# Nanobody replacements against a zinc-responsive transcriptional regulator

The target is a zinc-responsive transcriptional regulator from Gammaproteobacteria. The binder, a nanobody, addresses a mostly helical site where acidic side chains lie among alanines, leucines and histidines.

Target sequence: MKTASLKIGQLAKATGVSNETIRFYESKGLLTASERSSNGYRHYGSDALQRLRFILRAKRVGFSLDEIAELLALRTHADAHTCEEVKHYTQNKMQQIDSKIAELQAIRQSLATLHQACCGGSESAEHCSILNALDDPNHE

Starting binder sequence: QVQLQESGGGLVQAGGSLRLSCAASGSSFIMSFMGWYRQAPGKQREFVAISRISGNSYAGSVKGRFTISRDNAKNTVYLQMNSLEPEDTAVYYCNVIVAVKDYWGQGTQVTVSA

Predicted starting complex, target first:
Amino acid sequence: MKTASLKIGQLAKATGVSNETIRFYESKGLLTASERSSNGYRHYGSDALQRLRFILRAKRVGFSLDEIAELLALRTHADAHTCEEVKHYTQNKMQQIDSKIAELQAIRQSLATLHQACCGGSESAEHCSILNALDDPNHE
Amino acid sequence: QVQLQESGGGLVQAGGSLRLSCAASGSSFIMSFMGWYRQAPGKQREFVAISRISGNSYAGSVKGRFTISRDNAKNTVYLQMNSLEPEDTAVYYCNVIVAVKDYWGQGTQVTVSA
Repeated sequence: MKTASLKIGQLAKATGVSNETIRFYESKGLLTASERSSNGYRHYGSDALQRLRFILRAKRVGFSLDEIAELLALRTHADAHTCEEVKHYTQNKMQQIDSKIAELQAIRQSLATLHQACCGGSESAEHCSILNALDDPNHE
Repeated sequence: QVQLQESGGGLVQAGGSLRLSCAASGSSFIMSFMGWYRQAPGKQREFVAISRISGNSYAGSVKGRFTISRDNAKNTVYLQMNSLEPEDTAVYYCNVIVAVKDYWGQGTQVTVSA
């Protein structure tokens, strides 16, 4: 029966991150080695593997390390917290993403306005209304 | 290996105020939750307040009277205790969570006399 004990390089390979990333998470208290071998190498159990995967999935969704630290604490201390409290983290993240979507939509609208101002003919780019509008200091 | 240093306890008359502080040192760890619990003689330790990104929470018995705050640059959590009542008499414990691991202070005595 195989032990769930992994060296840092094996943990890195299993999760697709560098050894330096693992050391960084340890330095922030997000991961803990389960033991050291007689040679001083760190070993990681299945709990560390699952926690690292949790961290990476949460990062992919856009959570900050501070938010991830709180999500980890909520998962382990669930008796002191409600499901409604956990929903606030995703609610806040969705609001942040909605703001970014609105920002990107405003940028797209500005480009559409510039695009529609140009007739798109074979005229010299020297006379292009898009380039002229971008050159105009009053078009900030 | 997080070390917690509590301060600010003492004796105060009913209606008075105290401000507790708890400084966490000894690492660059991210402190997830920082909060306060209390234990009166003969009673179980009970939740008082907790500081979180999503918002602070308080026990019902202290809402409106106690305010928790934190200074992340100093890794310090504060408990401002106003309108103190004799029932608030207890040892107050700082609690800090780093990911899944709890750290507890030694406690600071708060005594509220009638």

All structures and binding effects described here come from computation, not measurement. Residues are numbered sequentially along each chain, not by an antibody scheme. Each variant is made from, and compared with, the best design so far, called the parent.

## 1. I53L

Q: Binder Ile53, in CDR2, lies against target Asp66, Glu67 and Glu70, and its backbone hydrogen-bonds to Glu70. Judge the I53L variant: does predicted binding drop?

A: No, it holds steady, and the parent stays. Leucine keeps the same contacts, suggesting that either aliphatic shape fits.

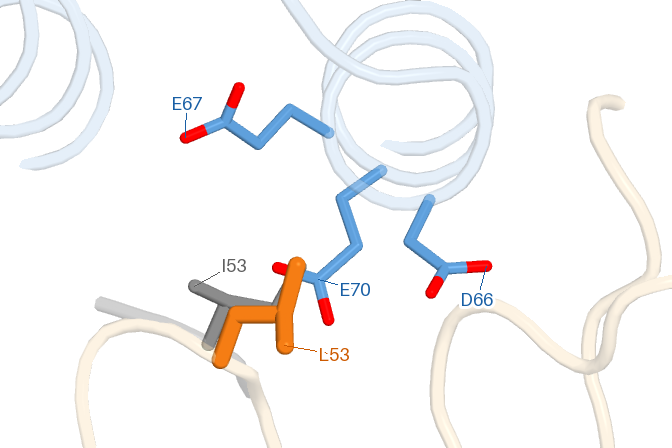
I53L beside target Asp66, Glu67 and Glu70, with the old side chain gray, the new one orange and target residues blue. Each close-up shows one of several predicted models, with close polar atoms joined by dashes; the text goes by what most predictions agree on, which may be fewer bonds.

## 2. S32W

Q: Binder Ser32, in CDR1, contacts target Ala69 and Glu70 and hydrogen-bonds to the Ala69 backbone. Is any binding benefit expected from S32W?

A: None. It is a large predicted liability. No reliable bound arrangement emerges, probably because tryptophan cannot fit so close to the helix.

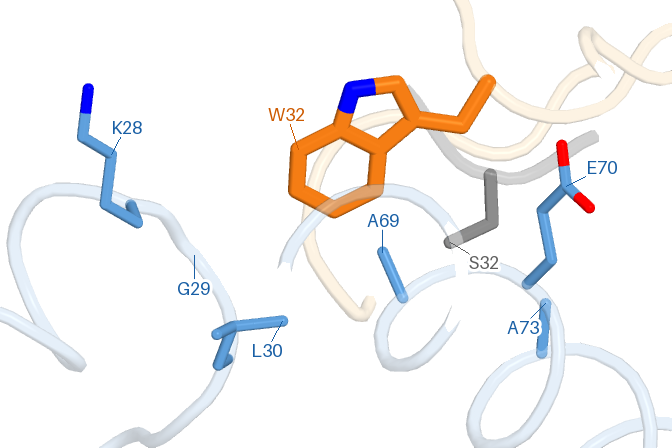
S32W near target Ala69, Glu70 and Ala73.

## 3. S28D/F29S/F33P

Q: In CDR1, Ser28 hydrogen-bonds to the target's Ser27 backbone, Phe29 covers target Ser27 through Gly29, and Phe33 rests on target Glu70, Ala73 and Leu74. Is S28D/F29S/F33P deleterious to modelled binding?

A: Yes, severely, and the binder cannot be placed with confidence. Losing two aromatic rings may be responsible, though the replacements are not separated.

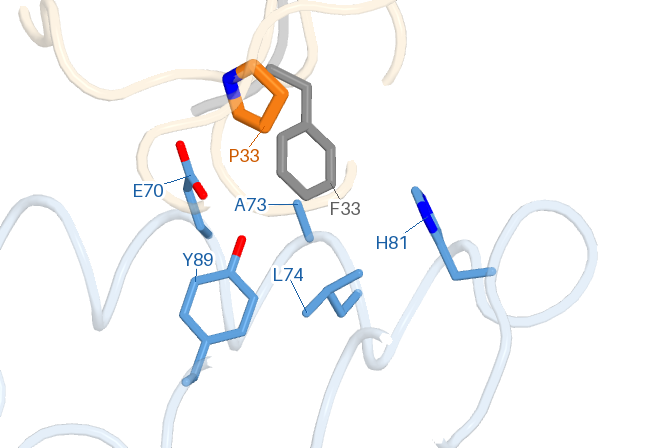
F33P laid onto the parent's pose, near target Glu70, Ala73 and Leu74.

## 4. S32G

Q: Binder Ser32 still touches target Ala69 and Glu70, hydrogen-bonding to the former. How does S32G rate as a modification?

A: Most likely beneficial: predicted binding improves, and this becomes the parent. Glycine only grazes those residues. Binder Ser54 and Ile97 gain contact with target His88 and Ala73, respectively, while binder Ile30 and Val100 loosen from target Ala69 and Arg51. Removing the side chain may let the binder settle more comfortably.

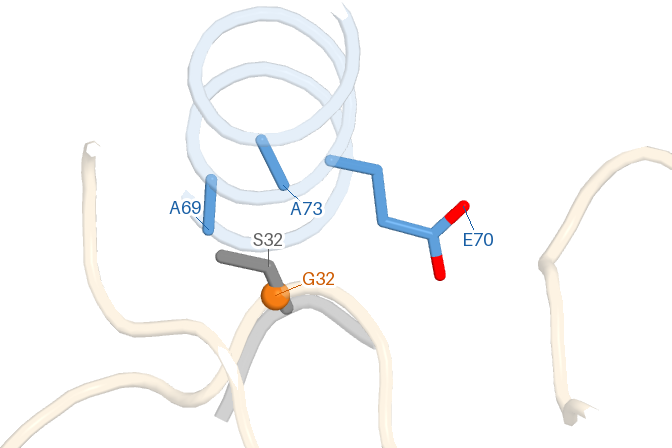
S32G beside target Ala69, Glu70 and Ala73.

## 5. V98T/V100H/D102T

Q: In CDR3, Val98 contacts target Gly29, Val100 skims target Arg51, Leu72 and Thr76, and Asp102 hydrogen-bonds to target His77. Would V98T/V100H/D102T be expected to bind less well than the parent?

A: No, it is predicted to bind better, and all three replacements carry forward. His100 hydrogen-bonds to the target backbone at Gly29 and Leu31 and nestles against Leu30 through Thr32 and Arg51. The binder's Thr98 backbone bonds to target Thr76, while Thr102 gives up the His77 bond. Histidine's polar ring plausibly suits the exposed loop backbone, but its contribution is not isolated.

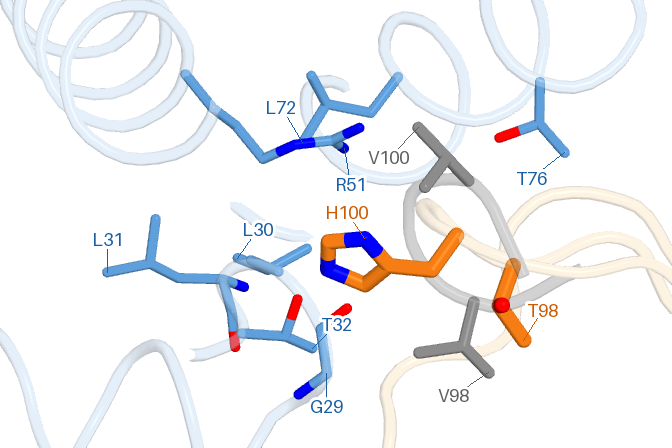
V98T/V100H with target Gly29 through Thr32, Arg51 and Thr76.

## 6. F33E/I97W/T98S

Q: Binder Phe33 rests on target Glu70, Ala73 and Leu74. In CDR3, Ile97 contacts target Ala73, Thr76 and His77, and the Thr98 backbone bonds to Thr76. Is F33E/I97W/T98S modelled to bind more tightly than the parent?

A: No; predicted binding is far weaker, with no dependable pose. Charge repulsion between binder Glu33 and target Glu70, or crowding by the tryptophan, could be responsible.

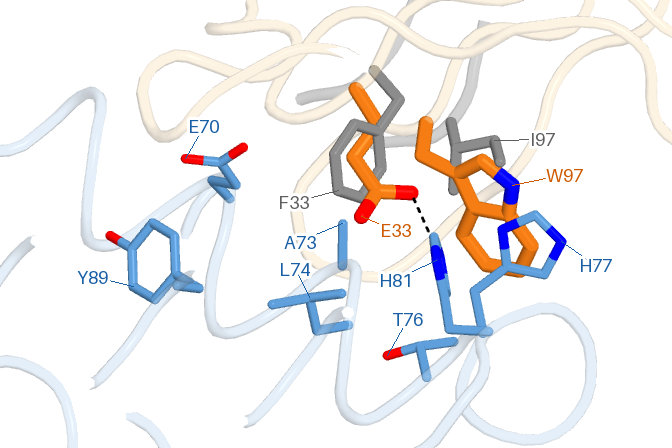
F33E/I97W near target Glu70, Ala73, Leu74 and His77.

## 7. F29W/I97E/K101A

Q: Binder Phe29 covers target Ser27 through Gly29. In CDR3, Ile97 contacts target Ala73, Thr76 and His77, and Lys101 brushes Thr76. Judge F29W/I97E/K101A: does predicted binding drop?

A: No, it climbs, making this the parent. Trp29 covers target Lys28 and Gly29, Glu97 contacts target His77 and hydrogen-bonds to His81, and Ala101 grazes His77. Binder Ser54 reaches target His88 and Asn92, and framework Arg70 forms a salt bridge with target Glu70, although binder Thr98 loses its bond to target Thr76. The new polar pairings may explain the gain, which belongs to the replacements jointly.

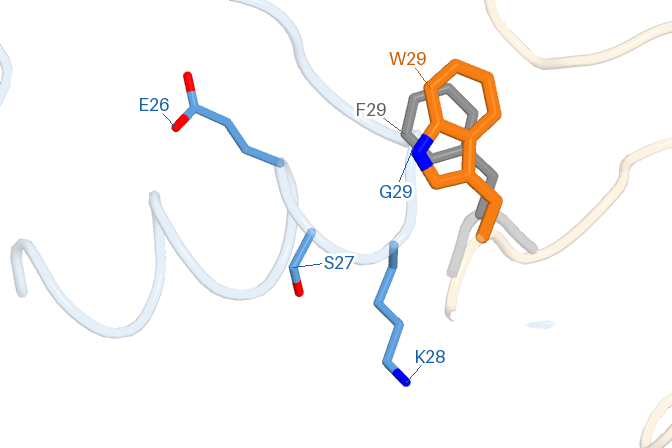
F29W beside target Glu26 through Gly29.

## 8. S28G/G32R/F33Y

Q: Binder Ser28 bonds to target Ser27, and Gly32 skims target Ala69, Glu70 and Ala73. Binder Phe33 now contacts target Glu70, Ala73, Leu74, His81 and Tyr89. Is any binding benefit expected from S28G/G32R/F33Y?

A: None. It is a major predicted liability, and no convincing complex results. Arginine may be too bulky for position 32, though the other replacements could contribute.

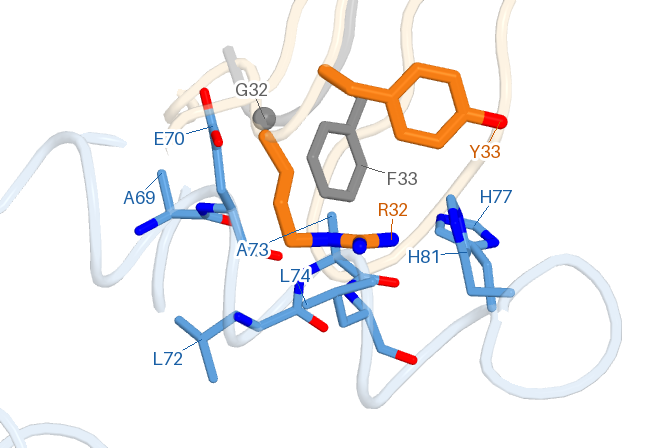
G32R/F33Y laid onto the parent's pose, near target Ala69, Glu70, Ala73 and Leu74.

## 9. W29S

Q: Binder Trp29 lies over target Lys28 and Gly29. Is W29S deleterious to modelled binding?

A: Yes, deleterious. Serine makes no lasting contact, and binder Ser28 and Ile30 lose their hydrogen bonds to the target backbone, although binder Met31 picks up target Leu65 and Ala69. An aromatic ring here probably holds CDR1 in register.

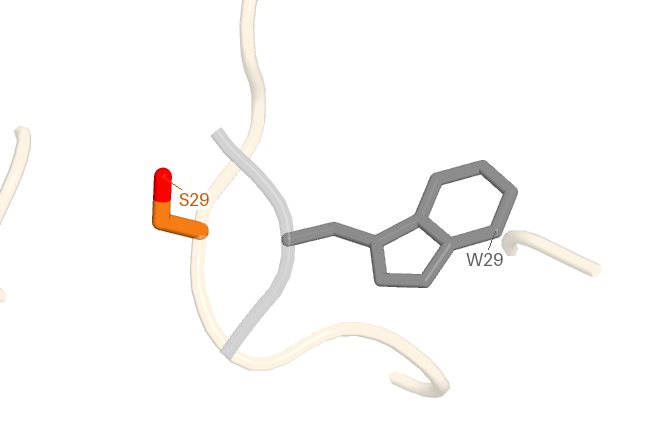
W29S with the parent laid onto the new pose and no target residue near enough to draw.

## 10. G32L/F33P/A99P

Q: Binder Gly32 skims the target helix at Ala69, and Phe33 fills the patch around target Leu74. In CDR3, Ala99 touches target Leu72 and bonds through its backbone to Arg51 and Thr76. How does G32L/F33P/A99P rate?

A: Most likely harmful, with a large predicted loss. Pro99 preserves alanine's contacts, but Pro33 retains only target Glu70, and Leu32 hardly engages. Binder Ile30 loses its backbone bond and Arg70 its salt bridge. Disrupted CDR1 packing seems to outweigh contacts gained elsewhere.

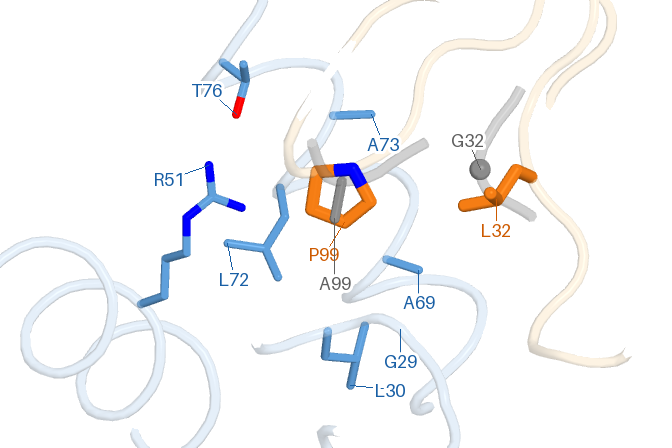
G32L/A99P near target Arg51, Ala69, Leu72 and Thr76.

## 11. W29F/F33I/R52S

Q: Binder Trp29 covers target Lys28 and Gly29, and Phe33 fills the target's Leu74 patch. In CDR2, Arg52 brushes target Glu70, Glu85 and Tyr89. Would W29F/F33I/R52S be expected to bind less well than the parent?

A: Yes, less well in the prediction. Phe29 still covers its site and Ser52 makes only glancing contact. Ile33 misses target His81 and Tyr89, and binder His100 loses its bond to target Gly29. Isoleucine's shorter reach is one plausible cause.

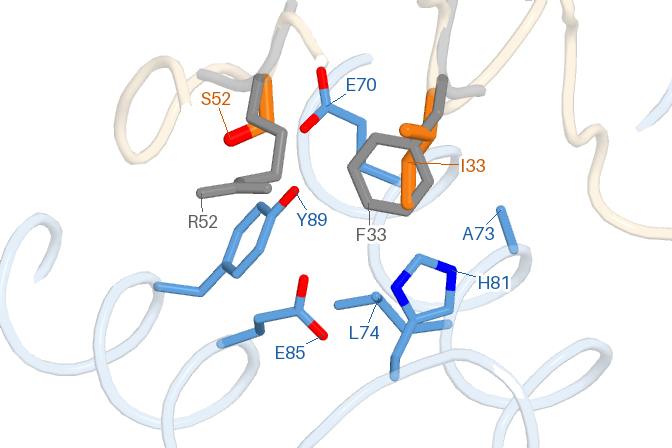
F33I/R52S near target Glu70, Leu74, His81, Glu85 and Tyr89.

## 12. S28Y

Q: Binder Ser28 hydrogen-bonds to the target's Ser27 backbone. Is S28Y modelled to bind more tightly than the parent?

A: No, predicted binding is essentially unchanged, so serine stays. Tyrosine loses the bond and only brushes target Ser27 and Lys28, suggesting that this bond contributes little.

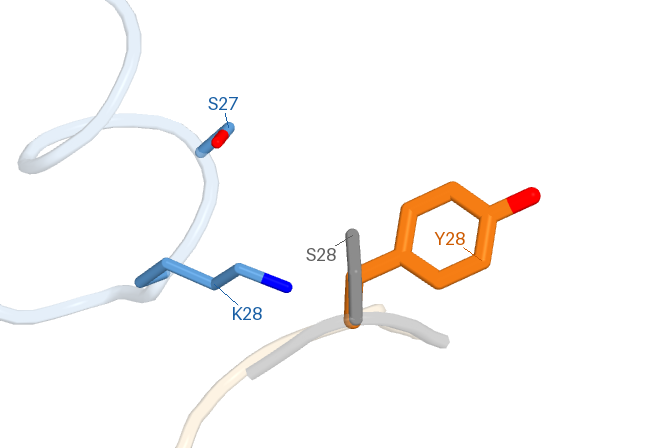
S28Y beside target Ser27 and Lys28.

## 13. A99E

Q: Binder Ala99 touches target Leu72, with backbone bonds to target Arg51 and Thr76. Judge the A99E variant: does predicted binding drop?

A: Yes, it drops sharply. The binder adopts a different pose, where Glu99 contacts target Thr21, Phe24 and Tyr25, hydrogen-bonds to Tyr25 and forms a salt bridge with Lys59. The original niche probably cannot accommodate a long, charged side chain.

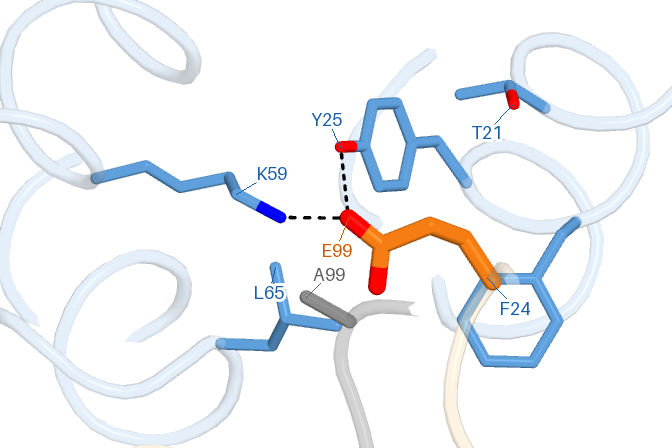
A99E with the parent laid onto the new pose, near target Thr21, Phe24, Tyr25 and Lys59.

## 14. I30Y/F33Y/R52N

Q: In CDR1, Ile30 contacts target Lys28, Leu65, Asp66 and Ala69, and Phe33 fills the target's Leu74 patch. Binder Arg52 skims target Glu70, Glu85 and Tyr89. Is any binding benefit expected from I30Y/F33Y/R52N?

A: None. The predicted loss is large. Tyr30 trades target Ala69 for Leu30, Tyr33 hydrogen-bonds to target Tyr89, and Asn52 scarcely engages. Binder Ser28 and Ser54 lose hydrogen bonds. The tyrosines may displace neighboring residues, but the contacts do not fully explain so large a drop.

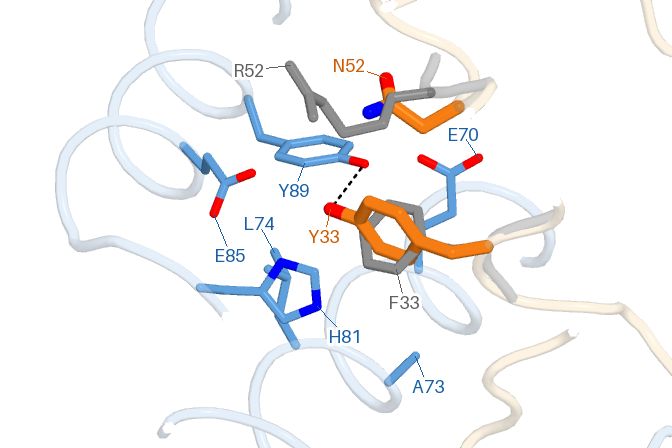
F33Y/R52N near target Glu70, Leu74, His81, Glu85 and Tyr89.

## 15. R52E/E97Q/T102I

Q: Binder Arg52 skims target Glu70, Glu85 and Tyr89. Binder Glu97 contacts target His77 and bonds to His81, while binder Thr102 grazes His77. Is R52E/E97Q/T102I deleterious to modelled binding?

A: Yes, strongly, and no trustworthy pose remains. Glutamate at position 52 may be repelled by the target's nearby acids, though no replacement is isolated.

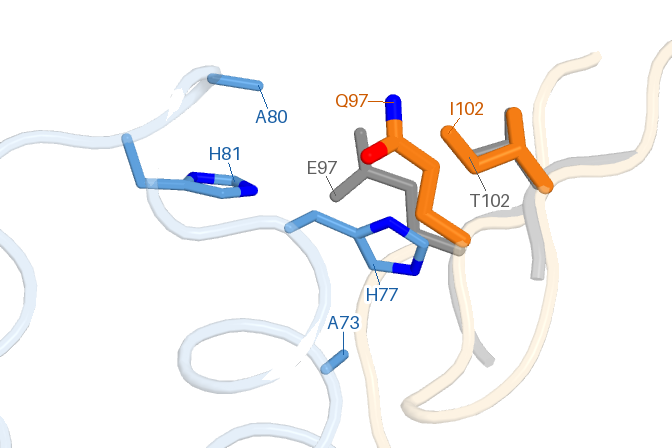
E97Q/T102I laid onto the parent's pose, near target Ala73, His77, Ala80 and His81.

## What the target favors

The best design is variant 7, carrying F29W/S32G/I97E/V98T/V100H/K101A/D102T. It is predicted to bind far better than the start, and its interface is modelled with moderate confidence.

Final binder sequence: QVQLQESGGGLVQAGGSLRLSCAASGSSWIMGFMGWYRQAPGKQREFVAISRISGNSYAGSVKGRFTISRDNAKNTVYLQMNSLEPEDTAVYYCNVETAHATYWGQGTQVTVSA

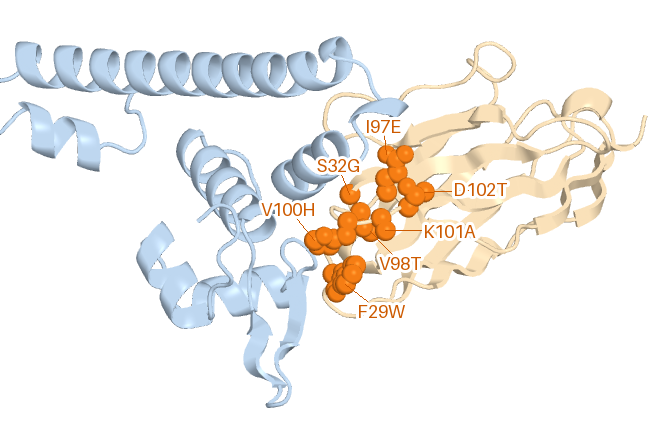
The final complex, with the target pale blue, the binder pale orange and side chains that differ from the start as orange spheres.

In CDR1, the predictions favor an aromatic residue at 29 over target Lys28 and Gly29, isoleucine at 30, glycine at 32 against the helix, and phenylalanine at 33 reaching target Leu74, His81 and Tyr89. In CDR2, isoleucine or leucine serves at 53, while Ser54 and framework Arg70 add polar contacts.

In CDR3, they favor a compact Ala99, Glu97 facing the target's histidines, and His100 against the target's loop backbone, although the last two are supported only in combination with other replacements.

They disfavor bulk at binder position 32, serine at 29 and glutamate at 99. Every variant replacing Phe33 or Arg52 also fares worse, always alongside other changes, so both are best retained, and acids at these positions near target Glu70 look especially risky.